The target was a YlxR family protein from Chloroflexota, or possibly one domain of it. The binding site lay toward its C-terminal end, where a loop bearing proline and leucine side chains ran into a helix with both polar and hydrophobic residues.

Target sequence: MAPKHVPMRTCVGCRQVKPKQAMMRIVRTVEGNVEIDPTGKKSGRGAYLCLKRGCWEKALRKKSLNYALKTELKPSEEELLRRFAETLPEEELTGLTWQEKANLLAALGTRSGED

Starting nanobody, numbered sequentially along the chain: EVQLQASGGGLVQAGGSLRLSCAASGRNFIVRTTAWFRQAPGKEREFVTAIRMLSGSTSYTDSVKGRFTISRDNAKNTVYLEMNSLKPEDTAVYYCATALLTDESLIYRPENYDYWGQGTQVTVSS

Predicted structure:
């Protein structure tokens, strides 16, 4: 039996290497839009951020996502990412399932007047 | 910073019902586990039930299963404990507490919770 493999990725905020399941994927889709991808399965170029506020704030401040995704974030995409960062605590969330990541994103969308 | 306000306690006859509420302040409440603990006179705080706010997944101590139901309303940052078929041994001060999401093995111990409400007294007479 082959050894178990745990895919590792670098957080574009803190630059630490972690299992990709421990982070949130941000994707530039084939249509060119930048989205938050809780399942990790959407087609496109991906980047990863720890589920803690400081990593997202640093990545946005330093334009690390622009570099990693090879694109300019549209103002609406940047705003979505900033709003999502505000839902995260300073301490890192660990052990979230993909469904819990999706629920966290969906809670952001329950503010009035959204999709 | 999270502040918790527990309410709904009182005096009730055995077989009766009560509903406790735990209202929270703070925007990061959805990423937490919220639990009820209780403390009878002369005893240590013991775990009663918990809910993961993100998923709605619940856990109960064996002595309350089928009688107590925990629920949440994320729009109001509030957790409820419906207590039915109350027994004299349910008499205690009930506390709500919250912690960041942790694995299930950590939800039972009071020291893993970083914010606590004031207690609300539940008294069940025979």
């Amino acid at each position: 039996m082959a050894p178990k493999h745990v895919p590792m990725r670098t957080c574009v905020g803190c630059r630490q290497v972690k299992p990709k399941q421990a982070m949130m994927r941000i994707v530039r889709t084939v249509e060119g839009n930048v989205e938050i991808d809780p399942t990790g399965k959407k087609s496109g170029r991906g980047a990863y951020l720890c589920l803690k506020r400081g990593c997202w704030e640093k990545a946005l401040r330093k334009k690390s996502l622009n570099y990693a995704l090879k694109t300019e974030l549209k103002p609406s995409e940047e705003e979505l990412l900033r709003r999502f960062a505000e839902t995260l605590p300073e301490e890192e969330l660990t052990g979230l399932t993909w469904q819990e990541k999706a629920n966290l994103l969906a809670a952001l969308g329950t503010r009035s007047g959204e999709d | 910073e999270v502040q918790l306000q527990a309410s709904g306690g009182g005096l009730v006859q055995a077989g009766g019902s009560l509903r406790l509420s735990c209202a929270a302040s703070g925007r990061n409440f959805i990423v937490r586990t919220t639990a009820w603990f209780r403390q009878a006179p002369g005893k240590e705080r013991e775990f009663v039930t918990a809910i993961r706010m993100l998923s709605g997944s619940t856990s109960y101590t064996d002595s309350v299963k089928g009688r107590f139901t925990i629920s949440r309303d994320n729009a109001k940052n509030t957790v409820y404990l419906e207590m039915n078929s109350l027994k004299p041994e349910d008499t205690a001060v009930y506390y709500c507490a919250t912690a960041l999401l942790t694995d299930e093995s950590l939800i039972y111990r009071p020291e893993n919770y970083d914010y606590w409400g004031q207690g609300t007294q539940v008294t069940v007479s025979s």

All structures, and all judgments of whether binding rose, fell or held, were computed rather than measured.

In the starting model, Val31 of the nanobody's CDR1 lay against target Pro89, Leu93 and Leu104. In CDR2, Arg52 formed a salt bridge with target Glu100, and Ser55 rested on the same glutamate. Binder Leu54 touched target Leu96, Glu100, Asn103 and Leu104, with a backbone hydrogen bond to the asparagine. Leu100 of CDR3 covered target Pro89 and Glu91. Each trial was compared with the template, the best design up to that point.

The first trial combined L54Y and L101V, and predicted binding was reduced. Binder Leu54 had fitted against the target helix, while Leu101 in CDR3 had no lasting contact. The variant could not be placed reliably. An aromatic ring may have been too bulky at position 54, although the substitutions were not separated.

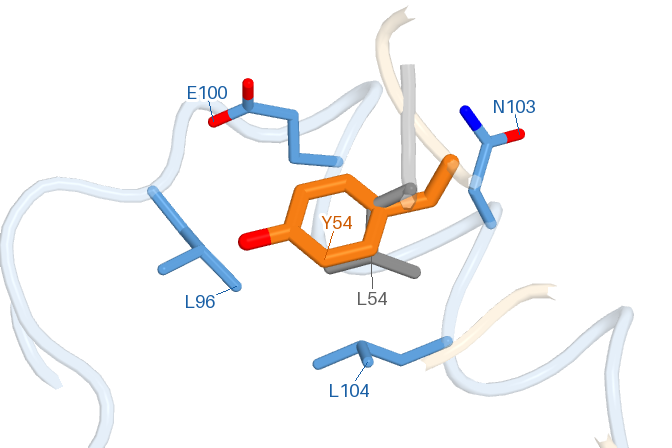
L54Y beside target Leu96, Glu100, Asn103 and Leu104, with the old side chain gray, the new one orange and the target blue. These views use one predicted model apiece and draw its polar contacts as dashes; the text counts only contacts that most of the models share.

The pair L54I and S55A also ranked worse, leaving the binding mode uncertain. Isoleucine branches closer to the backbone than leucine, and alanine lacks the serine hydroxyl, so either could have disturbed the fit around target Glu100.

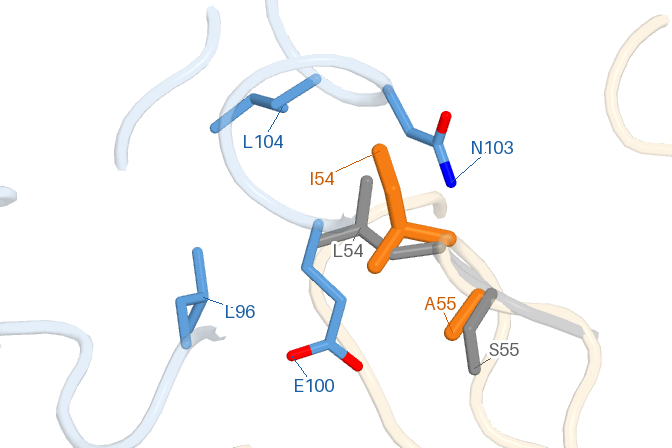
L54I and S55A overlaid on the template's pose, near target Leu96, Glu100, Asn103 and Leu104.

T33I, in CDR1, was predicted to be damaging. Binder Thr33 had made no stable contact and the variant had no dependable pose, so the interface offered no explanation.

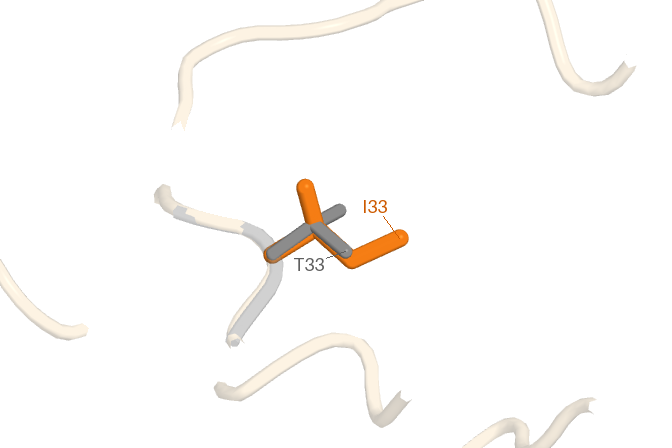
T33I overlaid on the template's pose, with no target residue near enough to draw.

With R27S and L54A, predicted affinity was much higher. Binder Arg27 had only grazed target Glu86, and serine made no steady contact. Ala54 gave up target Leu96 and Leu104 but kept the packing on Glu100 and the backbone hydrogen bond to Asn103. Elsewhere, binder Ile30 reached target Leu104, Arg52 gained a hydrogen bond to the backbone of target Gly95, and binder Leu100 extended to target Leu93. A smaller residue at position 54 may have let the loops settle closer, though neither substitution was tested alone. This design became the template.

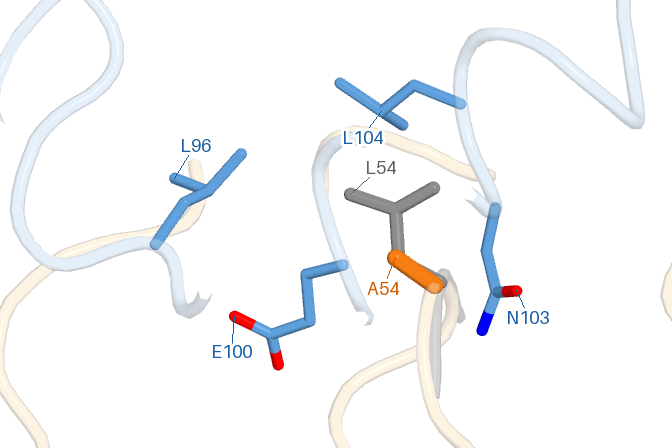
L54A with target Leu96, Glu100, Asn103 and Leu104.

The variant carrying V31L and D103N was expected to be a much weaker binder. Binder Val31 had nestled against target Leu93 and Leu104, while Asp103 of CDR3 had brushed target Thr94 and Gly95. No convincing complex emerged. The longer leucine may have crowded the hydrophobic patch, or the lost charge may have mattered to CDR3.

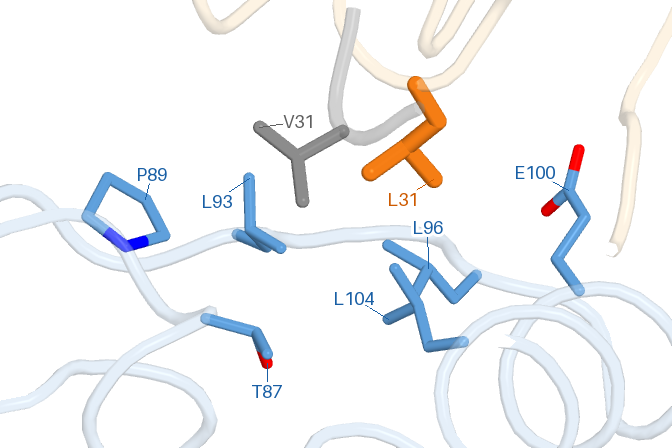
V31L among target Thr87, Pro89, Leu93, Leu96, Glu100 and Leu104.

L100Y alone sharply reduced predicted binding. The binder's leucine had spanned target Pro89, Glu91 and Leu93, whereas the tyrosine variant had no well-defined position. In this template, CDR3 apparently could not accommodate the larger, stiffer side chain.

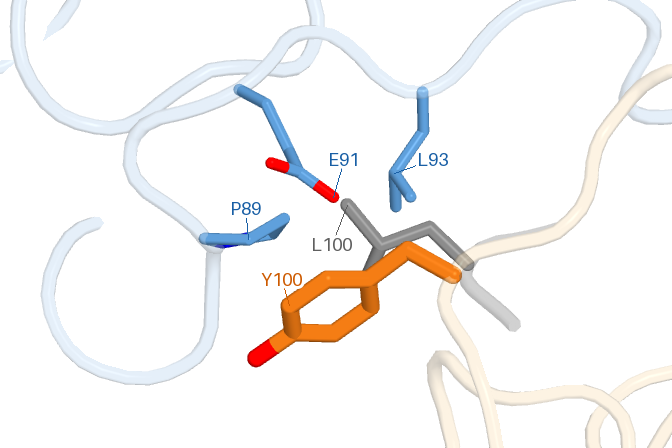
L100Y with target Pro89, Glu91 and Leu93.

V31A ranked far worse, and its placement was uncertain. Alanine removed the methyl branches that had met target Leu93 and Leu104, probably leaving the hydrophobic patch poorly filled.

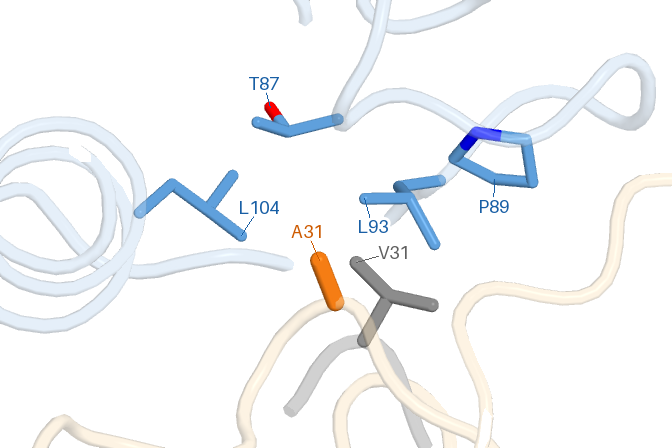
V31A with target Thr87, Pro89, Leu93 and Leu104.

Together, A99G and D103E were predicted to be severely damaging. Binder Ala99 had no regular contact, and Asp103 had only skimmed target Thr94 and Gly95. Such marginal contacts hardly explained the loss of a reliable pose, although glycine may have made CDR3 too flexible.

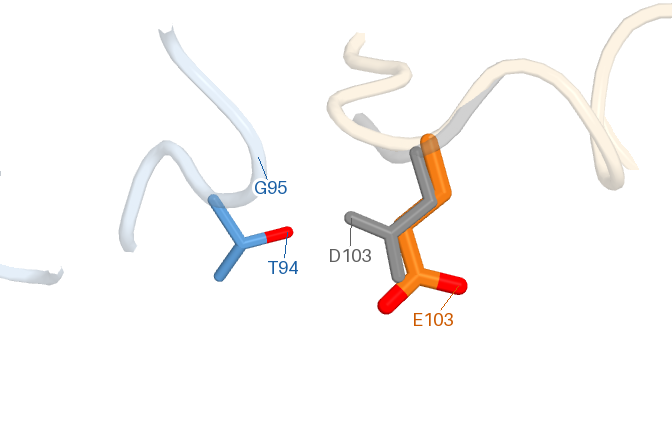
D103E overlaid on the template's pose, near target Thr94 and Gly95.

Predicted affinity was much lower with A54S and L101N. In the template, binder Ala54 sat against target Glu100, and Leu101 now lay on target Leu96. The variant adopted no clear orientation. Both substitutions put polar groups at packing positions, where shedding water is costly unless new hydrogen bonds compensate.

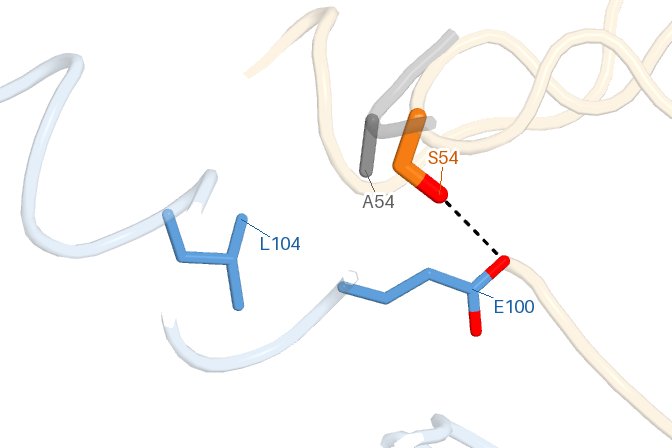
A54S with target Glu100 and Leu104.

The combination of R52P and L101F ranked far below the template, with no trustworthy pose. Proline could supply neither the salt bridge to target Glu100 nor the hydrogen bond to Gly95, while phenylalanine brought extra bulk to the contact with target Leu96. Losing the arginine was a plausible cause, but it was not isolated.

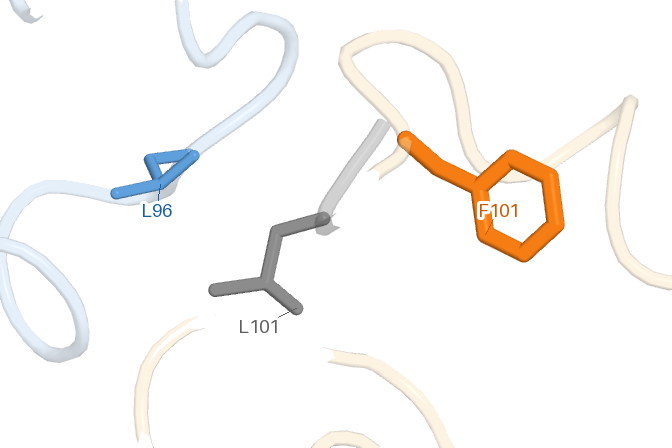
L101F overlaid on the template's pose, beside target Leu96.

N28K with R52Y greatly reduced predicted binding and left the complex poorly defined. Asn28 of CDR1 had hydrogen-bonded to the backbone of target Thr87, a geometry that the longer lysine was unlikely to reproduce. Tyrosine, like proline before it, removed the positive charge facing target Glu100.

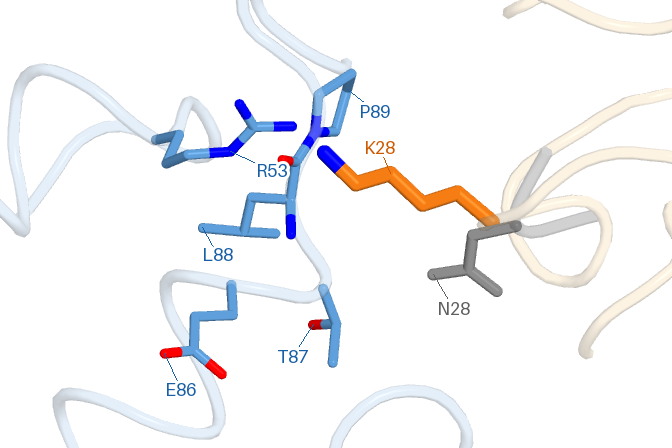
N28K overlaid on the template's pose, near target Arg53, Glu86, Thr87, Leu88 and Pro89.

S55T and L100E gave what was expected to be a far weaker binder, again without a secure pose. Binder Ser55 had both touched and hydrogen-bonded to target Glu100, and threonine kept the hydroxyl but added a branch. Glutamate at binder position 100 put a negative charge beside target Glu91 and the nonpolar Pro89 and Leu93, a likely mismatch.

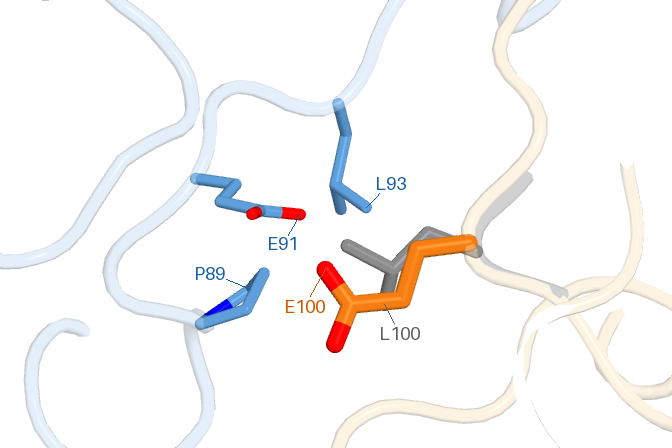
L100E with target Pro89, Glu91 and Leu93.

When A99I accompanied L100Y, predicted binding was improved. Binder Tyr100 covered target Pro89, Glu91 and Leu93 as leucine had, and Ile99, like alanine, made no persistent contact. Because L100Y alone had ranked far worse on the same template, isoleucine evidently changed how the ring was accommodated, perhaps by bracing CDR3. A99I was never tried by itself. Both substitutions entered the template.

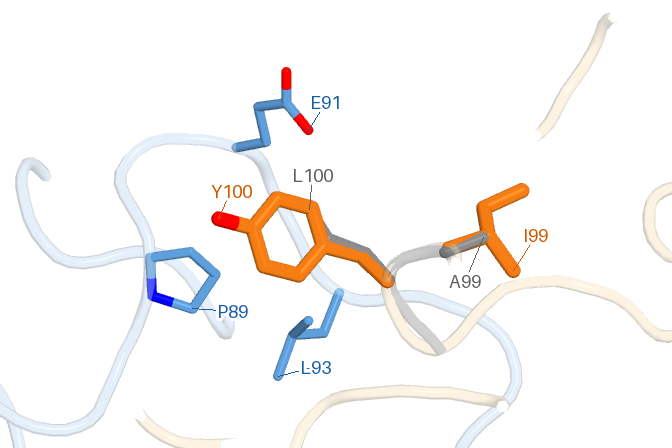
L100Y and A99I, with target Pro89, Glu91 and Leu93.

On this template, T33I was predicted to be advantageous, and it was carried forward. Neither threonine nor isoleucine had a steady contact with the target. The reversal from the third trial suggested an indirect effect, possibly packing within the nanobody that depended on the substitutions acquired since.

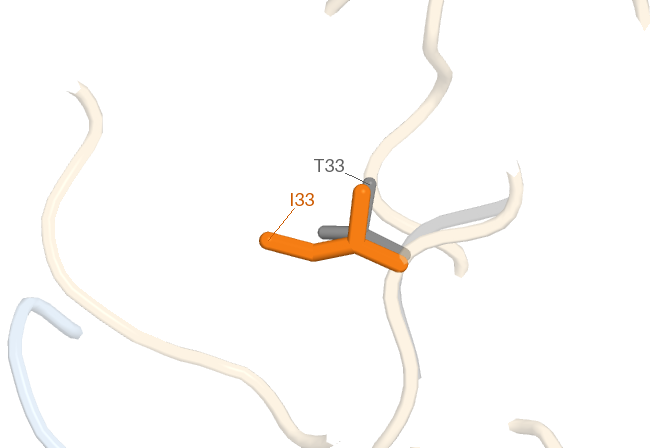
T33I, with no target residue close enough to be shown.

N28E lowered predicted affinity. The binder's hydrogen bond to the backbone of target Thr87 disappeared, and glutamate made only glancing contact with target Arg111. A carboxylate cannot donate a hydrogen bond as an amide can, and the nearby opposite charge seemed a poor replacement.

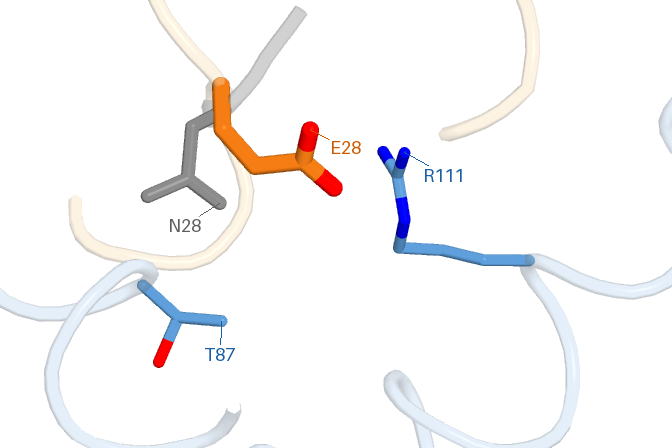
N28E with target Thr87 and Arg111.

S55I ranked far worse. The binder's isoleucine lay against target Gln99 as well as Glu100, but the hydrogen bond to Glu100 was gone. On this polar surface, a small hydroxyl appeared to be worth more than broader nonpolar contact.

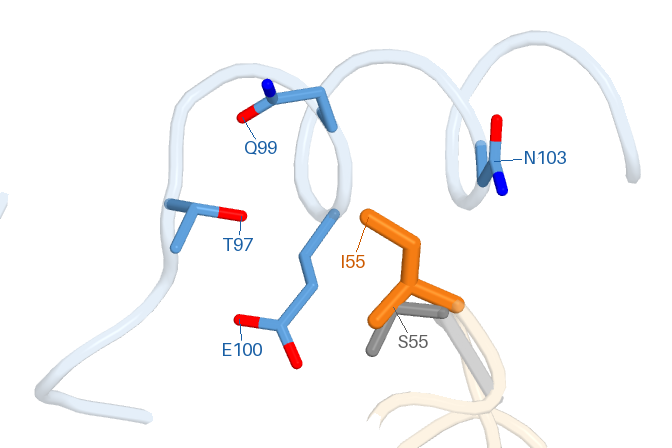
S55I with target Thr97, Gln99, Glu100 and Asn103.

The best design carried R27S, T33I, L54A, A99I and L100Y, and was expected to be a much stronger binder than the starting nanobody.

Final sequence: EVQLQASGGGLVQAGGSLRLSCAASGSNFIVRITAWFRQAPGKEREFVTAIRMASGSTSYTDSVKGRFTISRDNAKNTVYLEMNSLKPEDTAVYYCATIYLTDESLIYRPENYDYWGQGTQVTVSS

Its interface was modelled with confidence. Binder Leu101 and Thr102 formed backbone-to-backbone hydrogen bonds with target Thr94, and Thr102 made a further hydrogen bond to that residue. Binder Asp114 lay near target Glu91, a possible repulsion that was not explored.

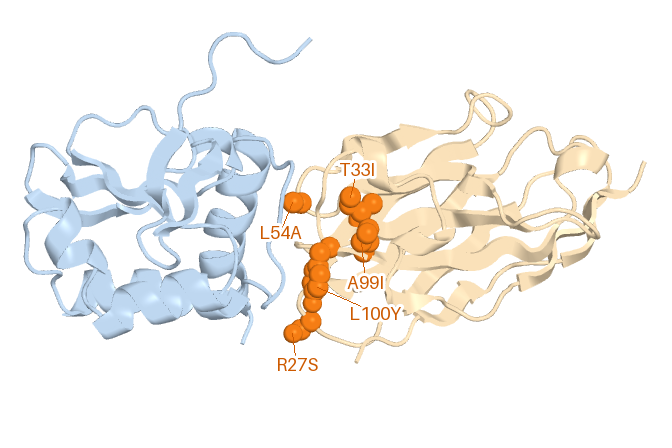
The final complex, with the target pale blue, the binder pale orange and side chains that differ from the start as orange spheres.

Overall, the predictions favored nonpolar cover for the target's hydrophobic residues: binder Ile30 and Val31 on Leu104, Val31 also on Leu93, Leu101 on Leu96, and Tyr100, supported by Ile99, over Pro89 and Leu93. Around target Glu100 they favored a positive Arg52, a small hydroxyl at binder position 55 and a compact alanine at 54, whose backbone bonded to target Asn103. The target backbone at Thr87 was best served by the amide of Asn28. Away from the contacts, Ile33 helped only in the later template.

The clearest things to avoid, by these predictions, were shrinking binder Val31, replacing Ser55 with a bulky hydrophobe, making position 28 acidic and introducing Tyr100 without Ile99. Removing Arg52, enlarging position 54 and placing polar or charged groups at binder positions 100 and 101 were also disfavored, though only in paired substitutions.